Nanobody design against a bacterial YdhG-like domain-containing protein

Target sequence: MKRRTTGTRRKATSAKANKPKTHDDYLAAVAEDKRAALQKLRQAIKSAAPKAEECVSYQVPTFRLNGRFLVAYGAATNHCAFYPGSTVKALKDELKGYDTGNGTIRFPASKPLPTGLVRKLVRLRIEETG

Starting nanobody, numbered sequentially along the chain: QVQLQESGGGLVQPGGSLRLSCAASGSTISLYSMGWYRQAPGKQRELVAAIFDGGFALYADSVKGRFTISRDNAKNTVYLQMNSLKPEDTAVYYCTAIPLRGTTEYWGQGTQVTVSS

In silico complex, binder last:
Amino acid sequence: MKRRTTGTRRKATSAKANKPKTHDDYLAAVAEDKRAALQKLRQAIKSAAPKAEECVSYQVPTFRLNGRFLVAYGAATNHCAFYPGSTVKALKDELKGYDTGNGTIRFPASKPLPTGLVRKLVRLRIEETG
Amino acid sequence: QVQLQESGGGLVQPGGSLRLSCAASGSTISLYSMGWYRQAPGKQRELVAAIFDGGFALYADSVKGRFTISRDNAKNTVYLQMNSLKPEDTAVYYCTAIPLRGTTEYWGQGTQVTVSS
């Protein structure tokens, strides 16, 4: 049986959940299935950009490299999102079949993005900012 | 320090459109991620849209497909195009800026948007 009481207690602090200060704070407020998928994404990004700094900008978890925006991710109501920016257009052929637009890749929590694809997008982003 | 001045608010009927402008001075917007927040009477302020230096834009779920954030670095101005306006979009809209190198949030004075029949 799931621990139902801990979920309802989170409600008492929901007014501050809209301003997370860390990636951990953000992910703690995300639904369980999305949290797992986004943690996988976060680790893939870190593996490709180990010197990138984690921060939260405009209420989304963000990675910066040398003080510049690198990539971000987030949860929406019905999906997860990866924000690698302009590299979405650069890899359009490899991204066929994915839900993409405006520097965003959307994916359901049940179908996390492949680690190799994430790492390739991040490495291209590093080249673009470098 | 960047200074932000919003304009373009006003009274509009449901289904109408407005374009908000945020003119920046004291710094160039290319050094910032830019965004819009709004606050309705009696409610907490909420993020509406943001645009990062990589050109990536975010939107609140309540405005996706209706609002578009854009930037014109040559005019040092950020825009919020608001289409298909609804009464629940009624709020004071604030332009914001976050430096690419830092965490300080800079805020404009706000512009009122009222959607009423």

Every structure and outcome described here is a prediction, and none rests on a laboratory measurement.

1. With L100→F and G102→R in CDR3, the mutant scores about level with the starting design, which remains the current lead. Both positions hydrogen-bond to target R64 through their backbones before and after the change, which may be why they accept these new side chains. F100 keeps the leucine's contact with target R68 and also reaches target F69, but the binder shifts on the target and its R101 loses a hydrogen bond to the backbone of target N66.

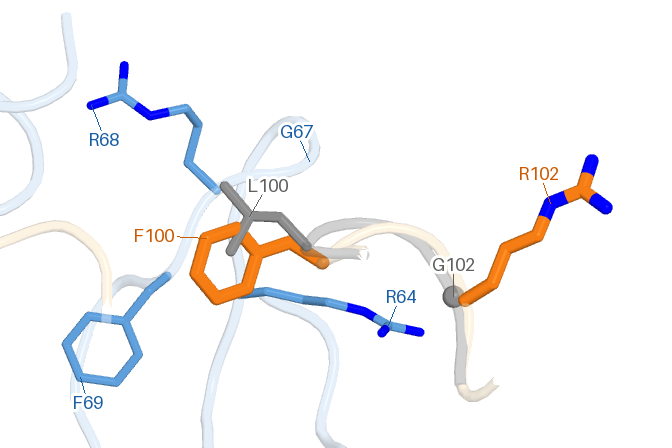
L100→F and G102→R near target R64, G67, R68 and F69, with the old binder laid onto the new pose, old side chains in gray, new ones in orange and target residues in blue. In every panel, a dashed line is a polar contact in that particular model; the text follows the consensus of the predictions, so the two can differ.

2. The CDR2 mutations A50→Y and L58→Y are expected to give a much weaker binder than the current lead. Binder A50 lies against target Y58, and binder L58 against target V60 and Y83, whereas the mutant cannot be placed reliably on the target. A tyrosine replacing alanine's methyl group could crowd target Y58, though either mutation might be responsible.

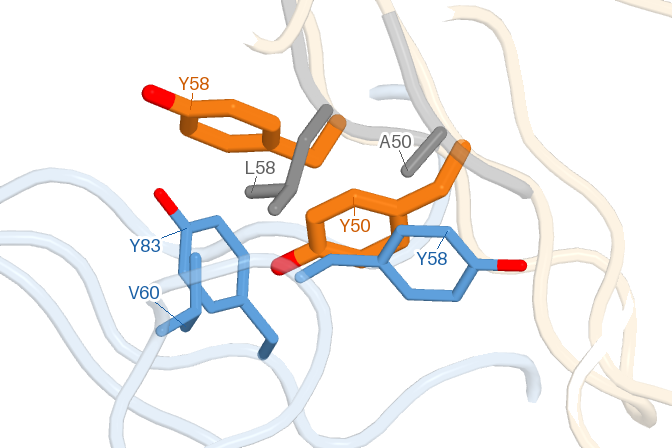
Binder mutations A50→Y and L58→Y with target Y58, V60 and Y83.

3. G54→S, in CDR2, scores above the current lead and is carried forward. Like the glycine, the serine only grazes target F69 and R125, so its own contacts explain little. Next door, binder D53 gains a hydrogen bond to the backbone of target F69, while binder F52 loses contact with target Y58 and binder R101 its bond to target N66. Serine is less flexible than glycine and may steady the loop in a shape that suits D53.

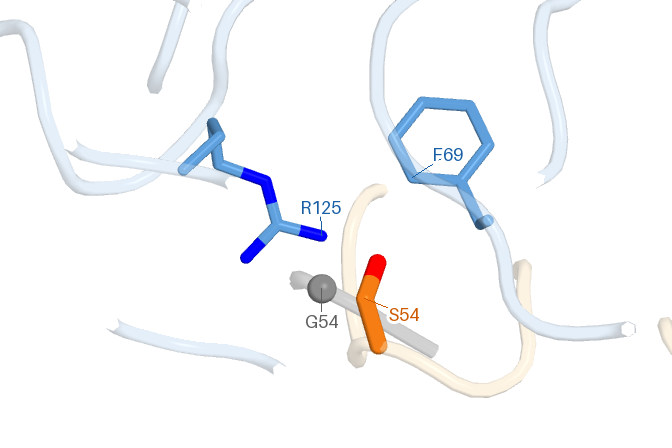
G54→S beside target F69 and R125.

4. Combining L100→Q and E105→Q in CDR3 gives a mutant that scores below the current lead. Q100 retains the backbone hydrogen bond to target R64. E105 forms a salt bridge with target K19, whereas the neutral Q105 merely brushes target Y58, a residue with which binder F52 regains contact. The cost could come from the missing charge or from making position 100 polar, and this pair does not separate the two.

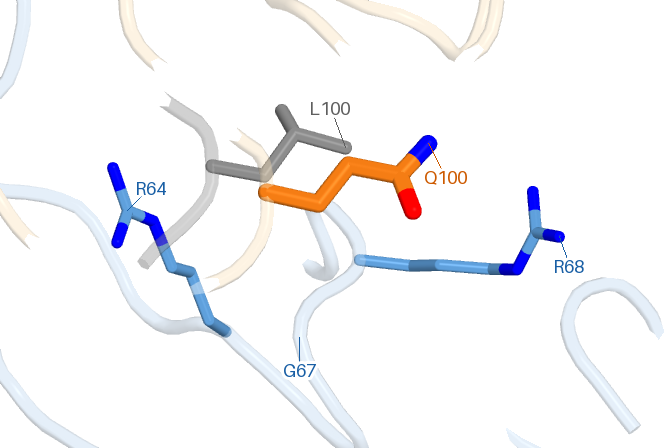
L100→Q with target R64, G67 and R68.

5. A mutant carrying G35→F in CDR1 and G102→W in CDR3 is expected to be a far weaker binder. In the current lead both glycines make backbone hydrogen bonds, G35 to target Y58 and G102 to target R64. No dependable model of the complex emerges with the two aromatic rings in place. Where the main chain runs this close to the target there may be too little room for them, although position 102 does accept arginine in mutant 1.

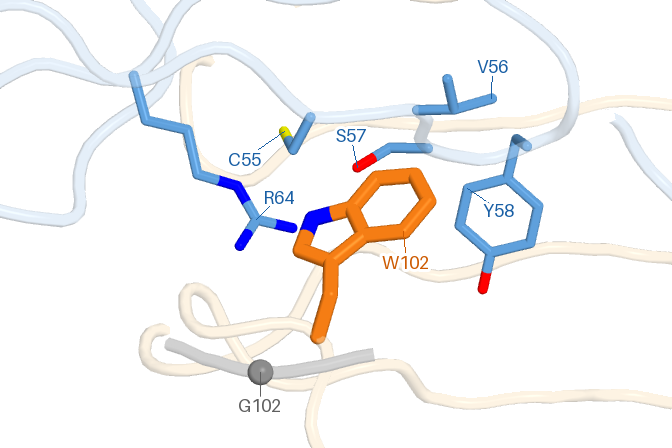
G102→W, with the mutant laid onto the earlier design's pose, near target C55, V56, S57, Y58 and R64.

6. G35→P in CDR1, together with E105→D in CDR3, scores far below the current lead. The original residues supply a backbone hydrogen bond to target Y58 and a salt bridge with target K19, respectively, and the mutant's position on the target is uncertain. Proline lacks an amide hydrogen and restricts the main chain, so it plausibly disturbs the bond to target Y58. Aspartate keeps the charge, but its shorter reach could also contribute.

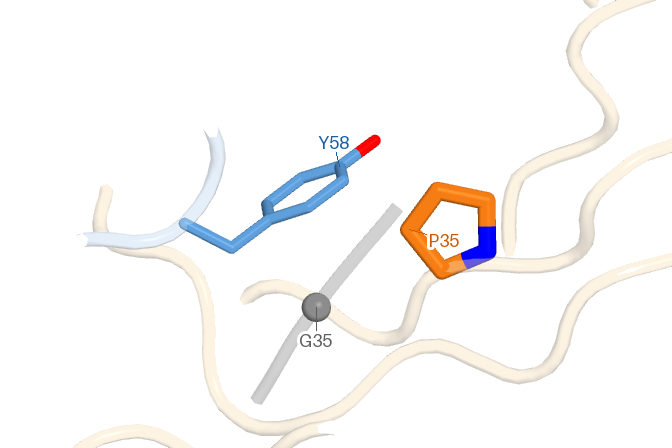
G35→P next to target Y58.

7. Making A50→F and F52→L in CDR2 is expected to produce a much weaker binder. In the current lead, A50 meets target Y58 and the F52 ring rests on target S57 and F69. The mutant has no trustworthy bound arrangement to compare. As in mutant 2, a ring at position 50 may take space that target Y58 needs, and leucine at 52 may also cover less of the target.

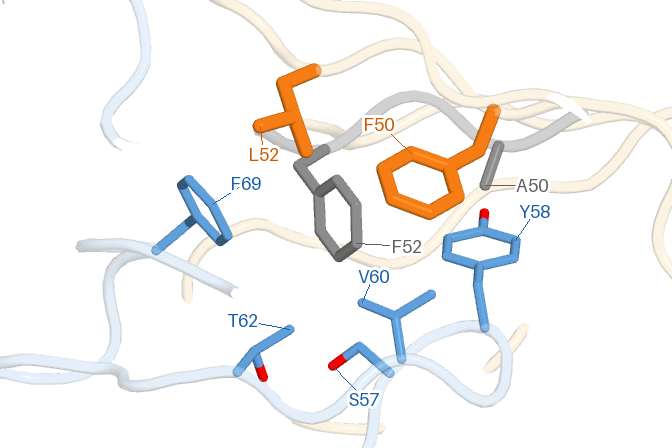
A50→F and F52→L among target S57, Y58, V60, T62 and F69.

8. On its own, the binder's CDR2 mutation L58→I scores below the current lead. Leucine touches both V60 and Y83 on the target, but isoleucine reaches only V60. Binder F56 also loses contact with target G103, and binder G102 its backbone hydrogen bond to target R64. Since the two side chains are alike in size and hydrophobicity, the result suggests that exact fit matters here, including contact with target Y83.

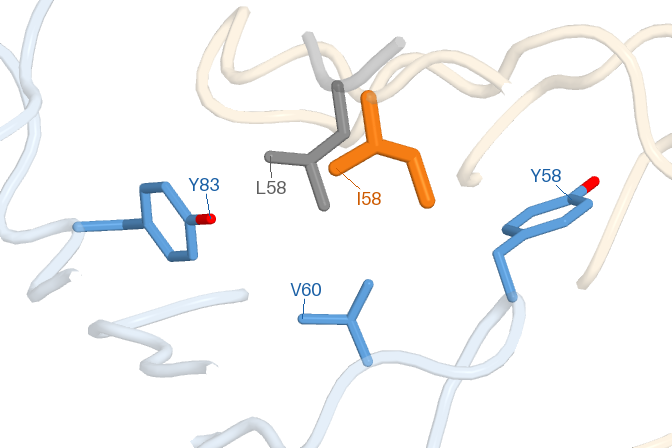
Binder mutation L58→I with target Y58, V60 and Y83.

9. The CDR2 pair F52→Y and S54→Y scores far below the current lead. Y52 stays on target F69 but gives up target S57, while Y54 leans on target R125, which the serine hardly reaches. New contacts join binder Y37 to target Q59 and binder F56 to target G85. However, binder D53 loses its hydrogen bond to target F69, and binder L58 comes off target V60. The added bulk may displace CDR2 from contacts worth more than those it gains, though neither tyrosine can be singled out.

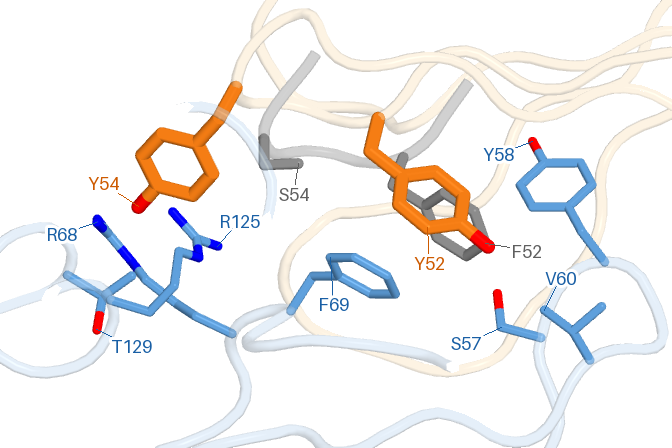
F52→Y and S54→Y with target residues including S57, V60, F69 and R125.

10. With P99→S in CDR3, the nanobody is expected to be a weaker binder than the current lead. Both residues make only marginal contact with target R64, so the contacts do not account for the result. One possibility is that proline's rigidity helps hold the neighboring CDR3 backbone in position.

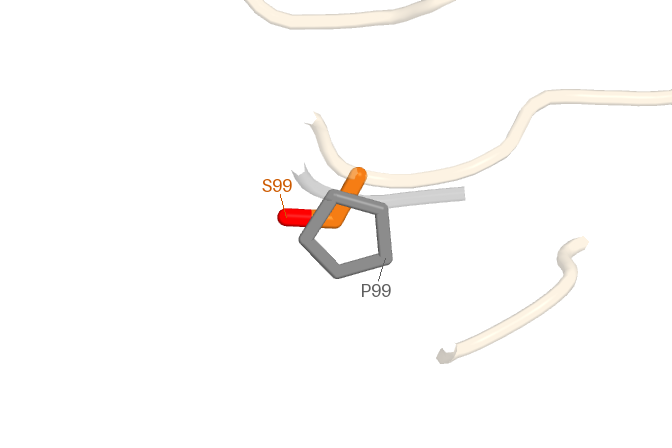
P99→S, with no target residue close enough to be drawn.

11. Pairing A50→Y with D53→N in CDR2 yields a mutant that scores far below the current lead. Before the change, A50 sits against target Y58 and D53 hydrogen-bonds to the backbone of target F69; afterward, no reliable binding geometry is found. Asparagine could in principle still make such a bond. Suspicion therefore falls on position 50, where an aromatic ring again accompanies a large loss, although it is not tested alone.

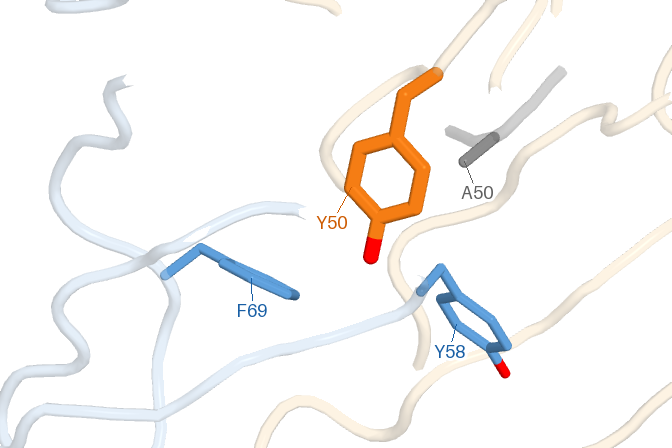
A50→Y near target Y58 and F69.

12. D53→E, in CDR2, is expected to make a weaker binder. Glutamate keeps the hydrogen bond to the backbone of target F69 and adds a salt bridge with target R64, but the binder moves and its F56 loses contact with target G103. Accommodating the extra methylene group may cost more in overall fit than the new charge pair returns.

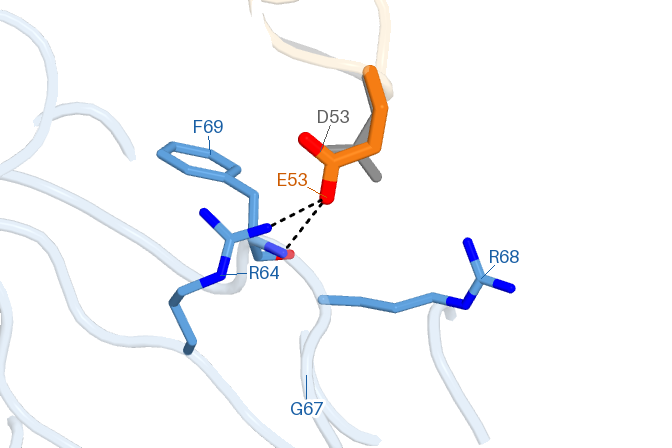
D53→E, with the old binder laid onto the new pose, beside target R64, G67, R68 and F69.

13. The mutant with F56→Q in CDR2 and E105→Q in CDR3 scores above the current lead, and both mutations are carried forward. Q56 preserves the phenylalanine's contacts with target F69, Y83 and G103, and its amide adds hydrogen bonds to the backbone of target G85 and N102. In the binder's framework, Y37 gains a hydrogen bond to target Q59, and D61 bonds to the side chain and backbone of target T77. Q105 gives up the salt bridge with target K19 and only skims target Y58. Because E105→Q also occurs in mutant 4, which scores below its lead, the likelier source of the gain is Q56 pairing with backbone groups in the target's loops, but no mutant isolates it.

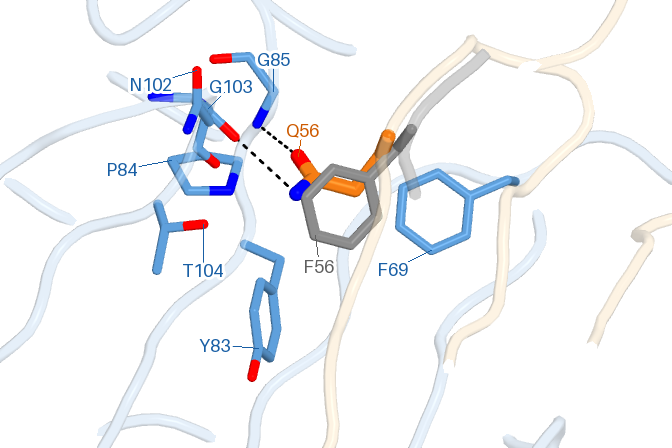
F56→Q among target residues including F69, Y83, G85, N102 and G103.

14. A50→K in CDR2 plus G102→S in CDR3 is expected to give a far weaker binder than the current lead. A50 contacts target Y58, and the G102 backbone bonds to target R64, but the mutant's placement is too uncertain to assign contacts. Lysine would bring length and charge into what appears to be a snug, nonpolar spot. That reading fits the other enlargements of position 50, without ruling out an effect of S102.

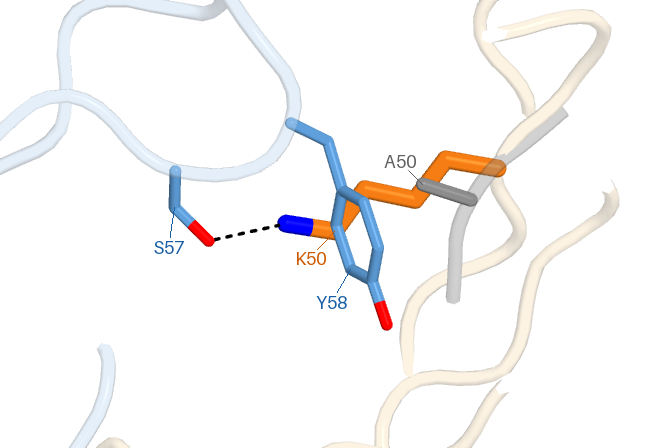
A50→K beside target S57 and Y58.

15. After M34→L in CDR1, the nanobody is expected to bind about as well as the current lead, and the mutation is not kept. Methionine scarcely touches target Y58, whereas L34 makes a backbone hydrogen bond to it, and binder T96 gains packing against it. These gains may be offset by the loss of binder Y37's bond to target Q59, binder Q56's contact with target G103 and binder D61's bond to the backbone of target T77.

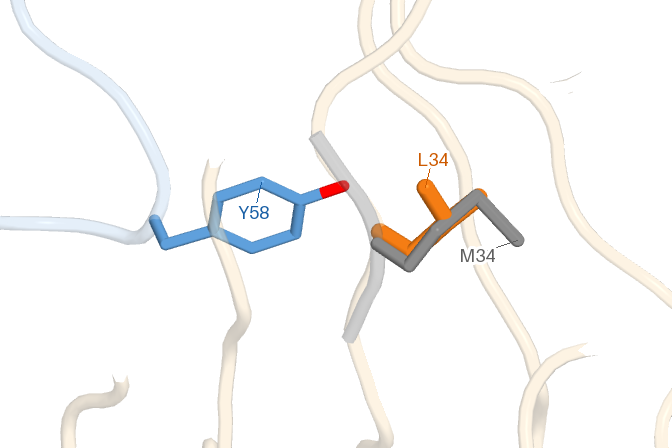
M34→L next to target Y58.

16. With S33→D in CDR1 and L58→T in CDR2, the mutant scores above the current lead and replaces it. D33 keeps the serine's packing and backbone hydrogen bond with target Y58, and its carboxylate adds a hydrogen bond to target S57 and a salt bridge with target R64. Binder T58 touches both target V60 and Y83, unlike the similarly branched isoleucine of mutant 8. Elsewhere, binder S30, L47 and F52 gain contacts with target R68, Q59 and V60, respectively. Binder Y37 and I98 lose hydrogen bonds to target Q59 and Y58, and binder R101 leaves target G67. The new charge pair is a plausible reason for the gain, but the credit cannot be divided between the two mutations.

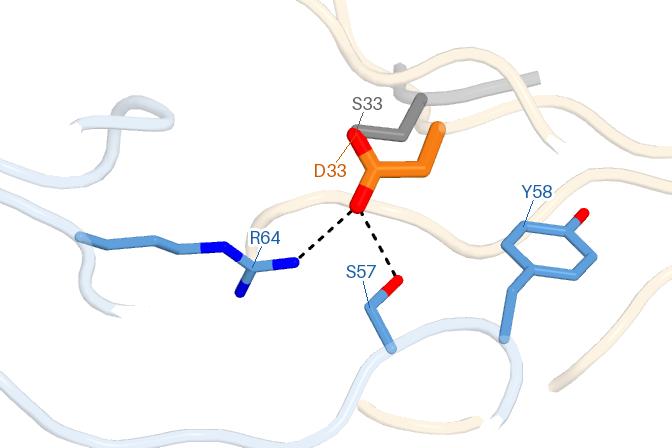
S33→D with target S57, Y58 and R64.

The best design overall is mutant 16, which carries S33→D, G54→S, F56→Q, L58→T and E105→Q. It is expected to be a much stronger binder than the starting nanobody, and its interface is modelled with confidence.

Final sequence: QVQLQESGGGLVQPGGSLRLSCAASGSTISLYDMGWYRQAPGKQRELVAAIFDSGQATYADSVKGRFTISRDNAKNTVYLQMNSLKPEDTAVYYCTAIPLRGTTQYWGQGTQVTVSS

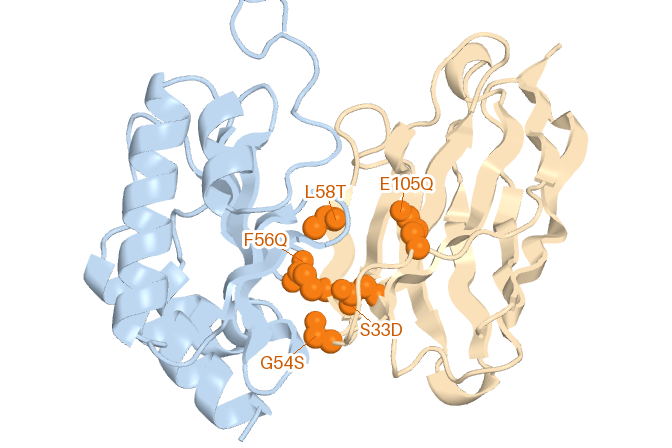
The whole final complex, with the target in pale blue, the binder in pale orange and the side chains that differ from the start as orange spheres.

The predictions favor a binder that encloses target Y58. Binder D33, Y37, L47, A50 and I98 surround this tyrosine, while the backbones of binder residues 33, 35, 96 and 97 hydrogen-bond to it. Glycine at 35 and alanine at 50 look worth preserving: every mutant that alters either scores far below its lead, although each also carries a second mutation.

Opposite target R64 and R68, the models favor short acidic side chains. In the final complex, binder D33 pairs with R64, and binder D53 pairs with R68 while bonding to the backbone of target F69. The backbones of binder S30 and L100 add hydrogen bonds to these arginines. Across target V60, F69 and Y83, the favored binder has phenylalanine at 52, a small serine at 54, a glutamine at 56 that both packs and bonds to the target's backbone, and a residue at 58 that reaches V60 and Y83 alike, as leucine and threonine do. Binder D61 extends the interface to target T77.

The predictions argue against glutamate at binder position 53, isoleucine at 58, serine in place of P99, tyrosines at 52 and 54 together, proline at 35, and bulky side chains at 35 or 50. They favor added contacts when the close fit around target Y58 and along CDR2 is preserved.